The target is the flagellar protein FlhE from an unclassified Escherichia.

Target sequence: MKAIKTALLLLTLHSSLCLASAGSWSQQSSGGTLTTGEELLVGRVLHAPITVPHNAPVKYITWKINLLTPAPQGLEINLCSTTWCQPLPALAGHLAPARHLSAGGVFHFIYNVRYKGQLIPAMTVVKNQLTIGYGSQS

Starting minibinder sequence: GFEVQRLSPYVFRVRGIGVTDDSDPAEVRRDLLRDLRRAVRESDDDDDDPEEQLRDVYSALNQVLRYLRWRARRRRQ

Here is the predicted structure of the unmutated complex.
Amino acid sequence: MKAIKTALLLLTLHSSLCLASAGSWSQQSSGGTLTTGEELLVGRVLHAPITVPHNAPVKYITWKINLLTPAPQGLEINLCSTTWCQPLPALAGHLAPARHLSAGGVFHFIYNVRYKGQLIPAMTVVKNQLTIGYGSQS
Amino acid sequence: GFEVQRLSPYVFRVRGIGVTDDSDPAEVRRDLLRDLRRAVRESDDDDDDPEEQLRDVYSALNQVLRYLRWRARRRRQ
């Protein structure tokens, strides 16, 4: 009976000491120019710091995209990693993802415009800003 | 196949030729990787790790194209 109670206590202590780090990271990059609808513009890569656990769950995404000219009608924005894409509904915002998204690794903003033809004026993305808040690994 | 142009180190023009709901996913991925690799190879850019960069861009493109095809199917219903 003493060994069973001791093993239970050690098990609960180990569970209590299983702490993983939470945090946030921010990066920015350049975008580019999109001249035609239905093209994809792949923005410059954004790197999570190597200290971010690769599979840590994203708790929130905050972003801001600066365009040279007003956003064209039909602009679509996706934040993509190697394993997921998250559509973003506006040029700036904050959202909590509805599913598990991994917070580490590399990311791109990818732009397209749902329009068949030349964009007049062309869309120039001056800067992409990203903040990822993440929780403990599971 | 895809029509892929590398317009600058980090700007790609990508158009999908004949991509439909019944396209074979493995063939689509193979064509995208081939066409993307060709576009990267035609650049004189000597980045840190071009194969890793290629793999990362390919994976992101594959994810967004999958999402756009899924969305297009739902809109057509």
């Amino acid at each position: 009976m003493k060994a069973i109670k001791t093993a239970l206590l050690l098990l609960t202590l180990h569970s209590s000491l299983c702490l993983a780090s939470a945090g946030s990271w921010s990066q920015q990059s350049s975008g580019g120019t999109l001249t035609t609808g239905e093209e994809l513009l792949v923005g410059r890569v954004l790197h999570a710091p190597i200290t971010v656990p690769h599979n840590a769950p994203v708790k929130y995404i905050t972003w801001k995209i600066n365009l040279l000219t007003p956003a064209p009608q039909g602009l679509e924005i996706n934040l993509c990693s190697t394993t997921w894409c998250q559509p973003l509904p506006a040029l700036a915002g904050h959202l909590a993802p509805a599913r598990h998204l991994s917070a580490g690794g590399v990311f791109h903003f990818i732009y397209n415009v749902r329009y068949k033809g030349q964009l007049i004026p062309a869309m120039t993305v001056v800067k992409n800003q990203l903040t990822i808040g993440y929780g403990s690994q599971s | 196949g895809f029509e892929v142009q590398r317009l600058s180190p980090y700007v790609f023009r990508v158009r999908g030729i004949g991509v439909t709901d019944d396209s074979d996913p493995a063939e689509v991925r193979r064509d995208l990787l081939r066409d993307l690799r060709r576009a990267v190879r035609e650049s004189d850019d000597d980045d840190d790790d071009p194969e890793e960069q290629l793999r990362d861009v390919y994976s992101a493109l594959n994810q967004v194209l999958r999402y756009l095809r899924w969305r297009a199917r739902r809109r057509r219903q």

All structures and outcomes here are computed, so each verdict describes the quality of a predicted interface and rests on no experiment.

## Step 1

What happens when the starting binder takes two mutations, valine 14 to leucine in its second strand and arginine 71 to leucine in its second helix?

Result: The modelled interface deteriorates. Val14 only grazes the target's Glu39 and Leu40, while Arg71 forms a salt bridge with the target's Glu76. The variant cannot be placed reliably on FlhE. Leucine has no charge to sustain that bridge, a plausible cause, although either mutation could be responsible.

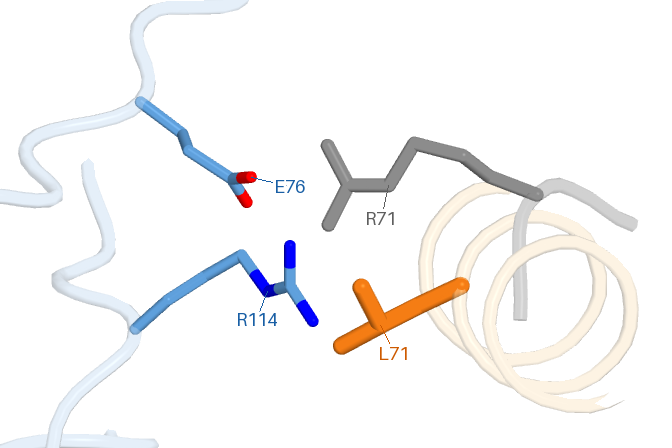
Arginine 71 to leucine is overlaid on the earlier pose, with the old side chain gray, the new one orange, and target residues Glu76 and Arg114 blue. Throughout, dashed lines are the polar contacts of just the one model drawn; the text follows the consensus of the predictions, so the two can differ.

## Step 2

How does the binder fare with arginine 71 to asparagine alone?

Result: The modelled interface deteriorates, and no dependable binding position emerges. Asparagine is polar, but short and neutral. Both replacements tried here remove the positive charge facing the target's Glu76, suggesting that the starting design relies on this salt bridge.

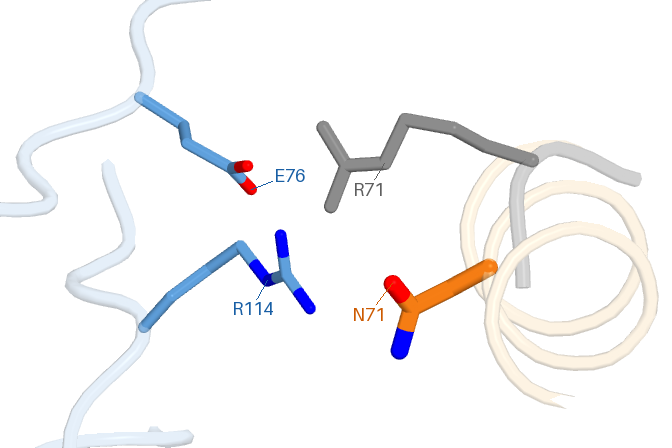
Arginine 71 to asparagine is overlaid on the earlier pose near target Glu76 and Arg114.

## Step 3

What does phenylalanine 12 to tryptophan do in the binder's second strand?

Result: It makes the modelled interface deteriorate. Phe12 rests against the target's Val42, a pairing of two nonpolar side chains. With tryptophan the binder's placement becomes uncertain, perhaps because the larger double ring fits this spot poorly.

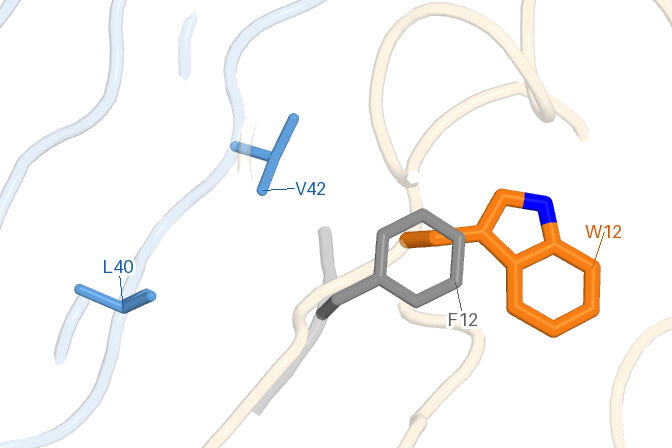
Phenylalanine 12 to tryptophan appears on the earlier pose beside target Leu40 and Val42.

## Step 4

In the binder's second helix, what follows from alanine 60 to tryptophan?

Result: The modelled interface deteriorates. The small methyl group of Ala60 just brushes the target's His108, and the tryptophan variant yields no trustworthy complex. So bulky a residue may keep the helix from settling against FlhE.

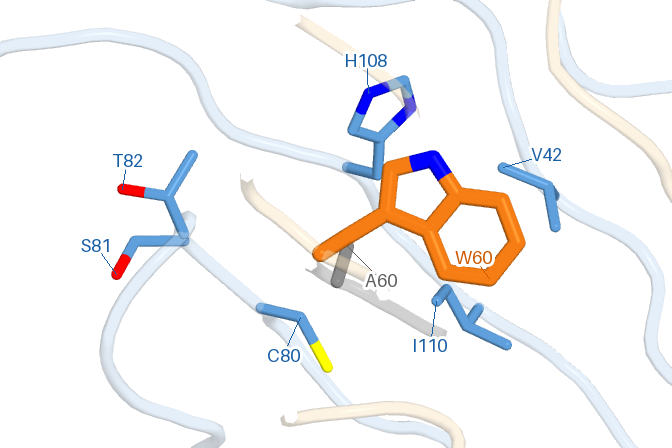
Alanine 60 to tryptophan is set on the earlier pose among target residues including Val42, Cys80 and His108.

## Step 5

What is the effect of phenylalanine 12 to histidine with arginine 15 to lysine, both in the binder's second strand?

Result: Together they make the modelled interface deteriorate, leaving the docking uncertain. Histidine is more polar than phenylalanine and may suit the target's Val42 less well. Lysine keeps the charge of Arg15, which only skims the target's Thr36 and Glu39. The two effects cannot be separated.

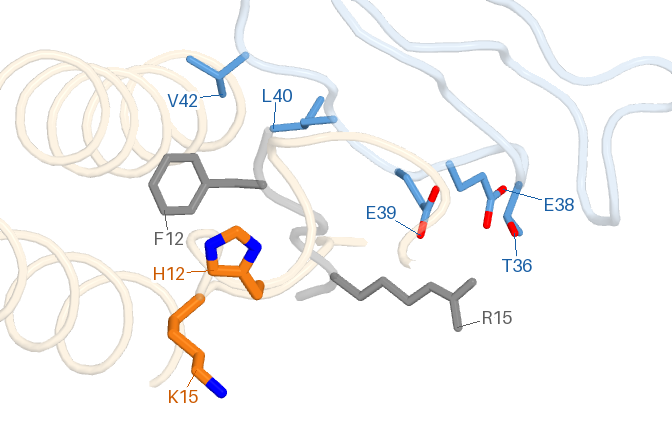
Phenylalanine 12 to histidine and arginine 15 to lysine are overlaid on the earlier pose near target Thr36, Glu39 and Val42.

## Step 6

How does the binder respond to valine 57 to isoleucine plus leucine 65 to phenylalanine in its second helix?

Result: The modelled interface deteriorates, so the starting design is still the current lead. Neither original residue touches the target consistently, and the variant has no reliable placement. The contacts do not explain this outcome.

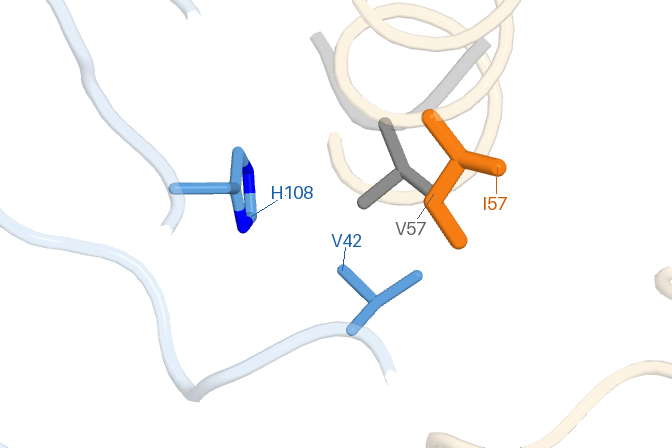
Valine 57 to isoleucine is shown with target Val42 and His108.

## Step 7

What comes of glutamine 63 to serine, also in the binder's second helix?

Result: The modelled interface improves greatly, and this variant becomes the current lead. Gln63 makes only glancing contact with the target's Ser81, Thr82 and Cys85, whereas Ser63 sits against the target's His108. Elsewhere, binder Val11 gains contact with target Gly31 and binder Arg13 with target Leu34, although binder Glu3 approaches the similarly charged target Glu39. The shorter side chain probably lets the whole binder seat itself better.

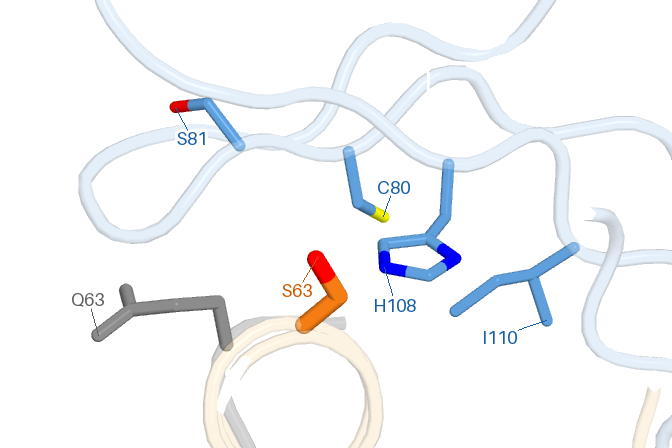
Glutamine 63 to serine is shown near target Cys80, Ser81, His108 and Ile110, with the old binder overlaid on the new pose.

## Step 8

With Ser63 in place, what does tyrosine 67 to methionine do one turn along the binder's helix?

Result: The modelled interface deteriorates sharply. Tyr67 lies across the target's Leu40, Asn78, Cys80 and Ile110, and the methionine variant cannot be positioned with confidence. A broad, rigid ring seems to cover this largely nonpolar patch better than a slim, flexible chain.

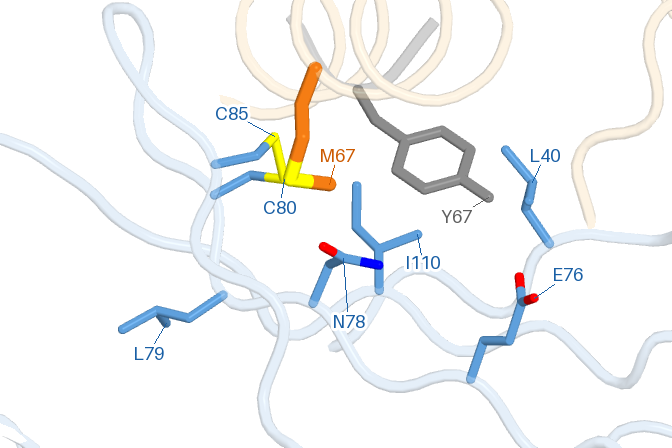
Tyrosine 67 to methionine appears on the earlier pose with target residues including Leu40, Asn78, Cys80 and Ile110.

## Step 9

How does asparagine 62 to leucine, in the same binder helix, turn out?

Result: There is a large deterioration in the modelled interface. Asn62 leans on Thr82 in a target loop, while Leu62 finds no lasting partner. Binder Val11 also loses contact with target Arg44, and binder Glu3 moves away from target Glu39, suggesting a wider shift. A polar amide may suit the threonine better than a hydrocarbon does.

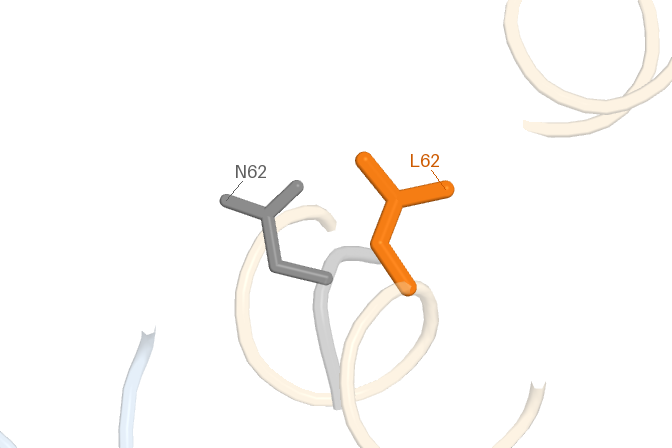
Asparagine 62 to leucine is shown with the old binder overlaid on the new pose and no target residue near enough to draw.

## Step 10

What if the binder's second helix carries both tyrosine 67 to phenylalanine and tryptophan 70 to arginine?

Result: The modelled interface deteriorates severely. Phe67 keeps the target's Leu40, Asn78 and Ile110 but trades Cys80 for Asn112. Trp70 covers the target's Asn78, Cys85 and Pro87; Arg70 hydrogen bonds to Asn78 and keeps Pro87 but gives up Cys85. Thinner packing over the cysteines may outweigh a new contact between binder Ser59 and target His108, though neither mutation is tested alone.

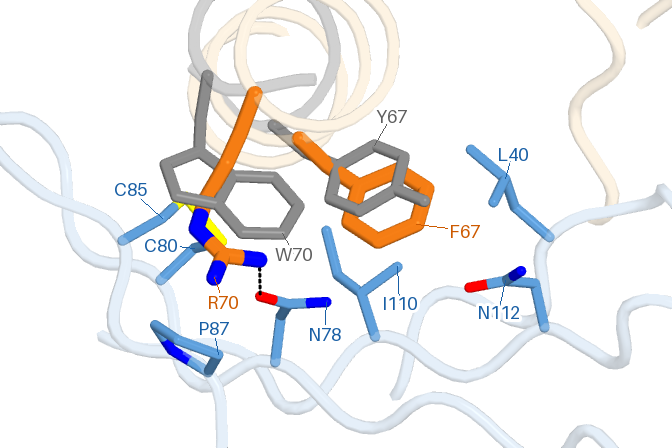
Tyrosine 67 to phenylalanine and tryptophan 70 to arginine face target residues including Asn78, Cys80, Cys85 and Pro87.

## Step 11

What happens with arginine 13 to isoleucine in the binder's second strand and tyrosine 67 to tryptophan in its second helix?

Result: The modelled interface deteriorates. Trp67 retains the tyrosine's partners. Arg13 touches the target's Leu34 and forms a salt bridge with its Glu39, whereas Ile13 merely rests on Glu39 and Leu41. Binder Arg15 takes over the bridge, but binder Val11 and Val64 lose target Gly31 and Val42, respectively. The strand rearrangement may be the cost, though the larger ring could also contribute.

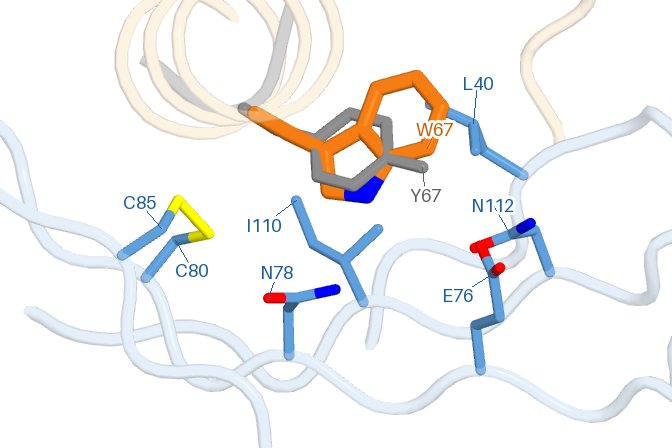
Tyrosine 67 to tryptophan is drawn with target residues including Leu40, Asn78, Cys80 and Ile110.

## Step 12

How does the current lead respond to serine 63 to arginine?

Result: Its modelled interface deteriorates steeply. Ser63 nestles against the target's His108, while the arginine variant has no credible bound arrangement. There is probably too little room here for a long, charged side chain.

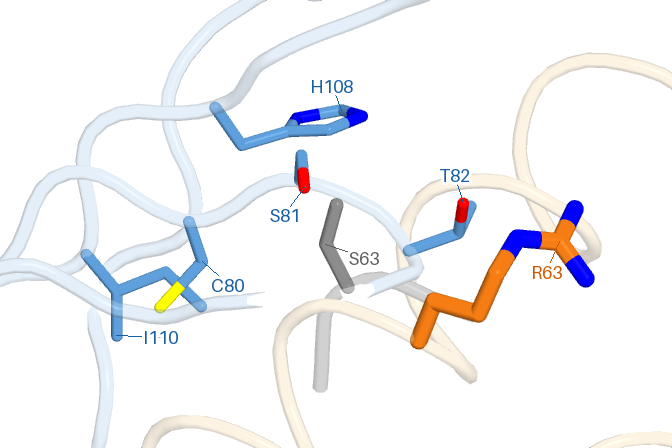
Serine 63 to arginine is overlaid on the earlier pose near target Cys80, Ser81, Thr82 and His108.

## Step 13

What do glycine 16 to valine, in the binder's second strand, and arginine 66 to alanine, in its second helix, do together?

Result: The modelled interface improves, and both mutations join the current lead. Gly16 has no consistent contact, while Val16 lightly touches the target's Leu40. Arg66 lies along target Thr82 through Cys85 and hydrogen bonds to the Thr82 backbone; Ala66 only grazes that stretch.

Binder Ser63 and Arg69 now hydrogen bond to the backbones of target Ser81 and Thr82, respectively. Binder Glu3 and Arg75 leave like-charged target neighbours, although binder Arg73 nears target Arg99. Trimming residue 66 may let the helix meet the loop more snugly, but the credit belongs to the pair.

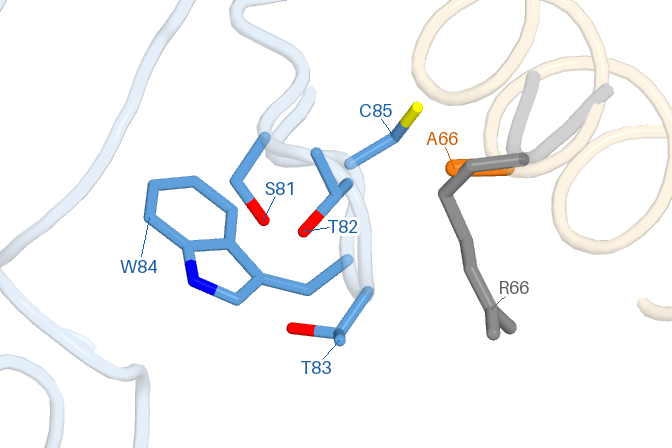
Arginine 66 to alanine is shown beside target Ser81 through Cys85.

## Step 14

What follows from serine 63 to tryptophan in this version of the binder?

Result: The modelled interface deteriorates markedly. Trp63 reaches the target's Cys80, Ser81, Thr82, Phe107 and His108, and hydrogen bonds to His108. However, the serine's bond to the Ser81 backbone disappears, and binder Asn62 and Arg69 both lose target Thr82. The ring appears to win its contacts by displacing its neighbours from the loop.

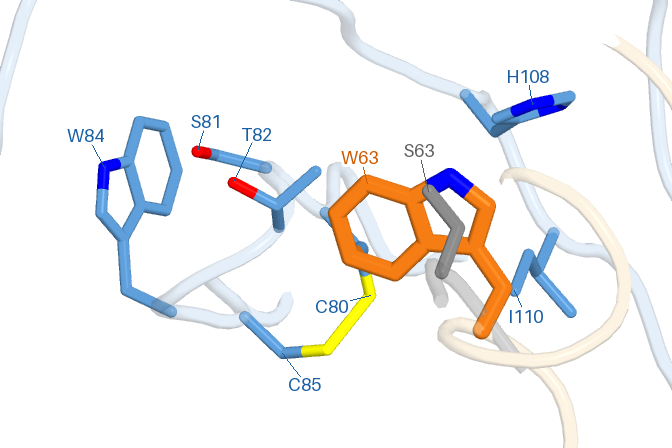
Serine 63 to tryptophan is shown among target residues including Cys80, Ser81, Thr82 and His108.

## Step 15

What is the effect of valine 14 to isoleucine in the binder's second strand?

Result: The modelled interface is essentially unchanged, and the current lead keeps valine. Either residue makes a backbone-to-backbone hydrogen bond with the target's Leu40, which probably explains why this small side-chain change matters little. Binder Val16 gains firmer contact with Leu40, without evident benefit.

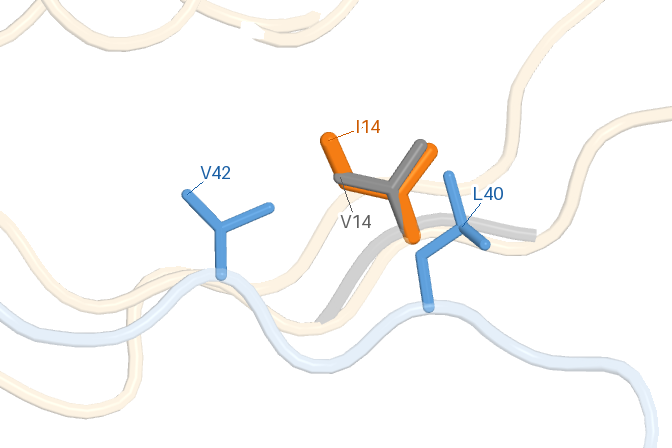
Valine 14 to isoleucine is drawn beside target Leu40 and Val42.

## Step 16

How does the binder fare with serine 63 to proline and tryptophan 70 to arginine in its second helix?

Result: The modelled interface deteriorates. Pro63 fits against the target's Cys80, Ser81 and His108 but lacks the serine's hydrogen bond. Arg70 keeps only Pro87 of the tryptophan's target partners, and binder Arg69 loses its bond to target Thr82. New contacts from binder Ser59 and Val64 do not compensate. Proline can also strain a helix, but either mutation may be at fault.

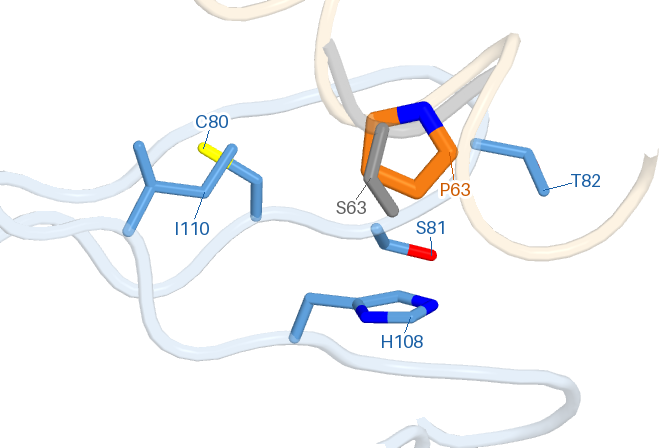
Serine 63 to proline is shown with target Cys80, Ser81, Thr82, His108 and Ile110.

## Step 17

What does tyrosine 10 to glycine do in the loop before the binder's second strand?

Result: The modelled interface improves, and Gly10 is carried forward. Tyr10 presses on the target's Arg44, whereas Gly10 only skims target Val42 through Val45. No new contact accounts for the gain; a flexible glycine may simply ease the turn into the strand.

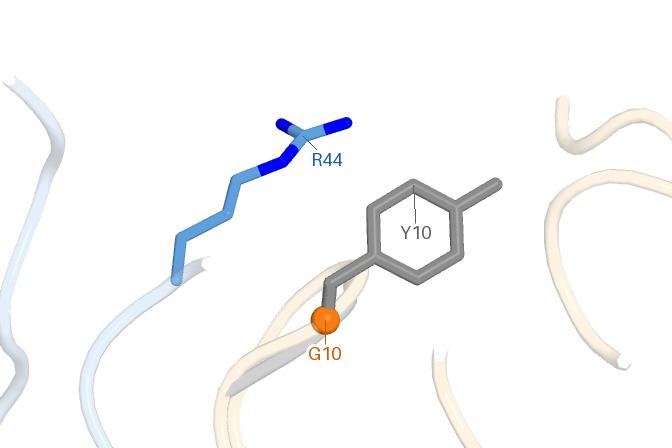
Tyrosine 10 to glycine is shown next to target Arg44.

## Step 18

With Gly10 in the binder, how does serine 63 to tryptophan turn out?

Result: The modelled interface deteriorates sharply. Trp63 hydrogen bonds to the target's Cys80 backbone and spreads over Cys80 through Thr82 and Val106 through His108. Yet the serine's bond to Ser81 is gone, binder Ser59 loses target His108, and binder Asn62 and Arg69 lose target Thr82. As in step 14, bulk here seems to disrupt the surrounding contacts.

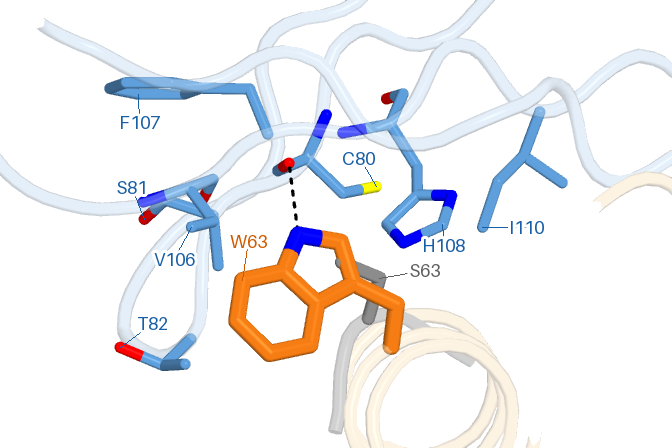
Serine 63 to tryptophan is drawn with target residues including Cys80, Thr82, Val106 and His108.

## What FlhE wants from a binder

The best design overall comes from step 17, with a modelled interface far better than that of the start. It carries tyrosine 10 to glycine, glycine 16 to valine, glutamine 63 to serine and arginine 66 to alanine.

Final sequence: GFEVQRLSPGVFRVRVIGVTDDSDPAEVRRDLLRDLRRAVRESDDDDDDPEEQLRDVYSALNSVLAYLRWRARRRRQ

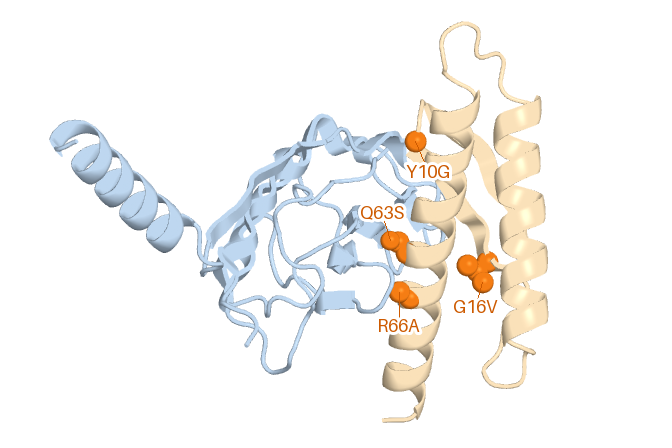
The whole final complex shows the target in pale blue and the binder in pale orange, with side chains that differ from the start as orange spheres.

The predictions favor a binder that meets FlhE with a strand and a helix. On the strand, Phe12 and Val14 pair through their backbones with the target's Val42 and Leu40, and Arg13 offers a positive charge to the target's Glu39. Glycine is preferred to tyrosine at position 10.

On the helix, they favor a small hydrogen-bonding serine at 63, against the target's Ser81 and His108, with polar Asn62 and Arg69 holding the target's Thr82. Aromatic Tyr67 and Trp70 cover the target surface around Asn78, Cys80 and Cys85. Alanine at 66 is supported only alongside valine at 16. The target's Glu76 pairs with a binder arginine, Arg71 at the start and Arg74 in the final model, while binder Glu52 pairs with target Arg44.

The predictions argue against long or bulky residues at 63, leucine at 62 and methionine at 67. In the starting design they also disfavor tryptophan at 12 or 60 and removing the charge at 71, and both later variants with arginine at 70 fall behind. Extra contacts from one side chain appear to count for little when its neighbours lose theirs.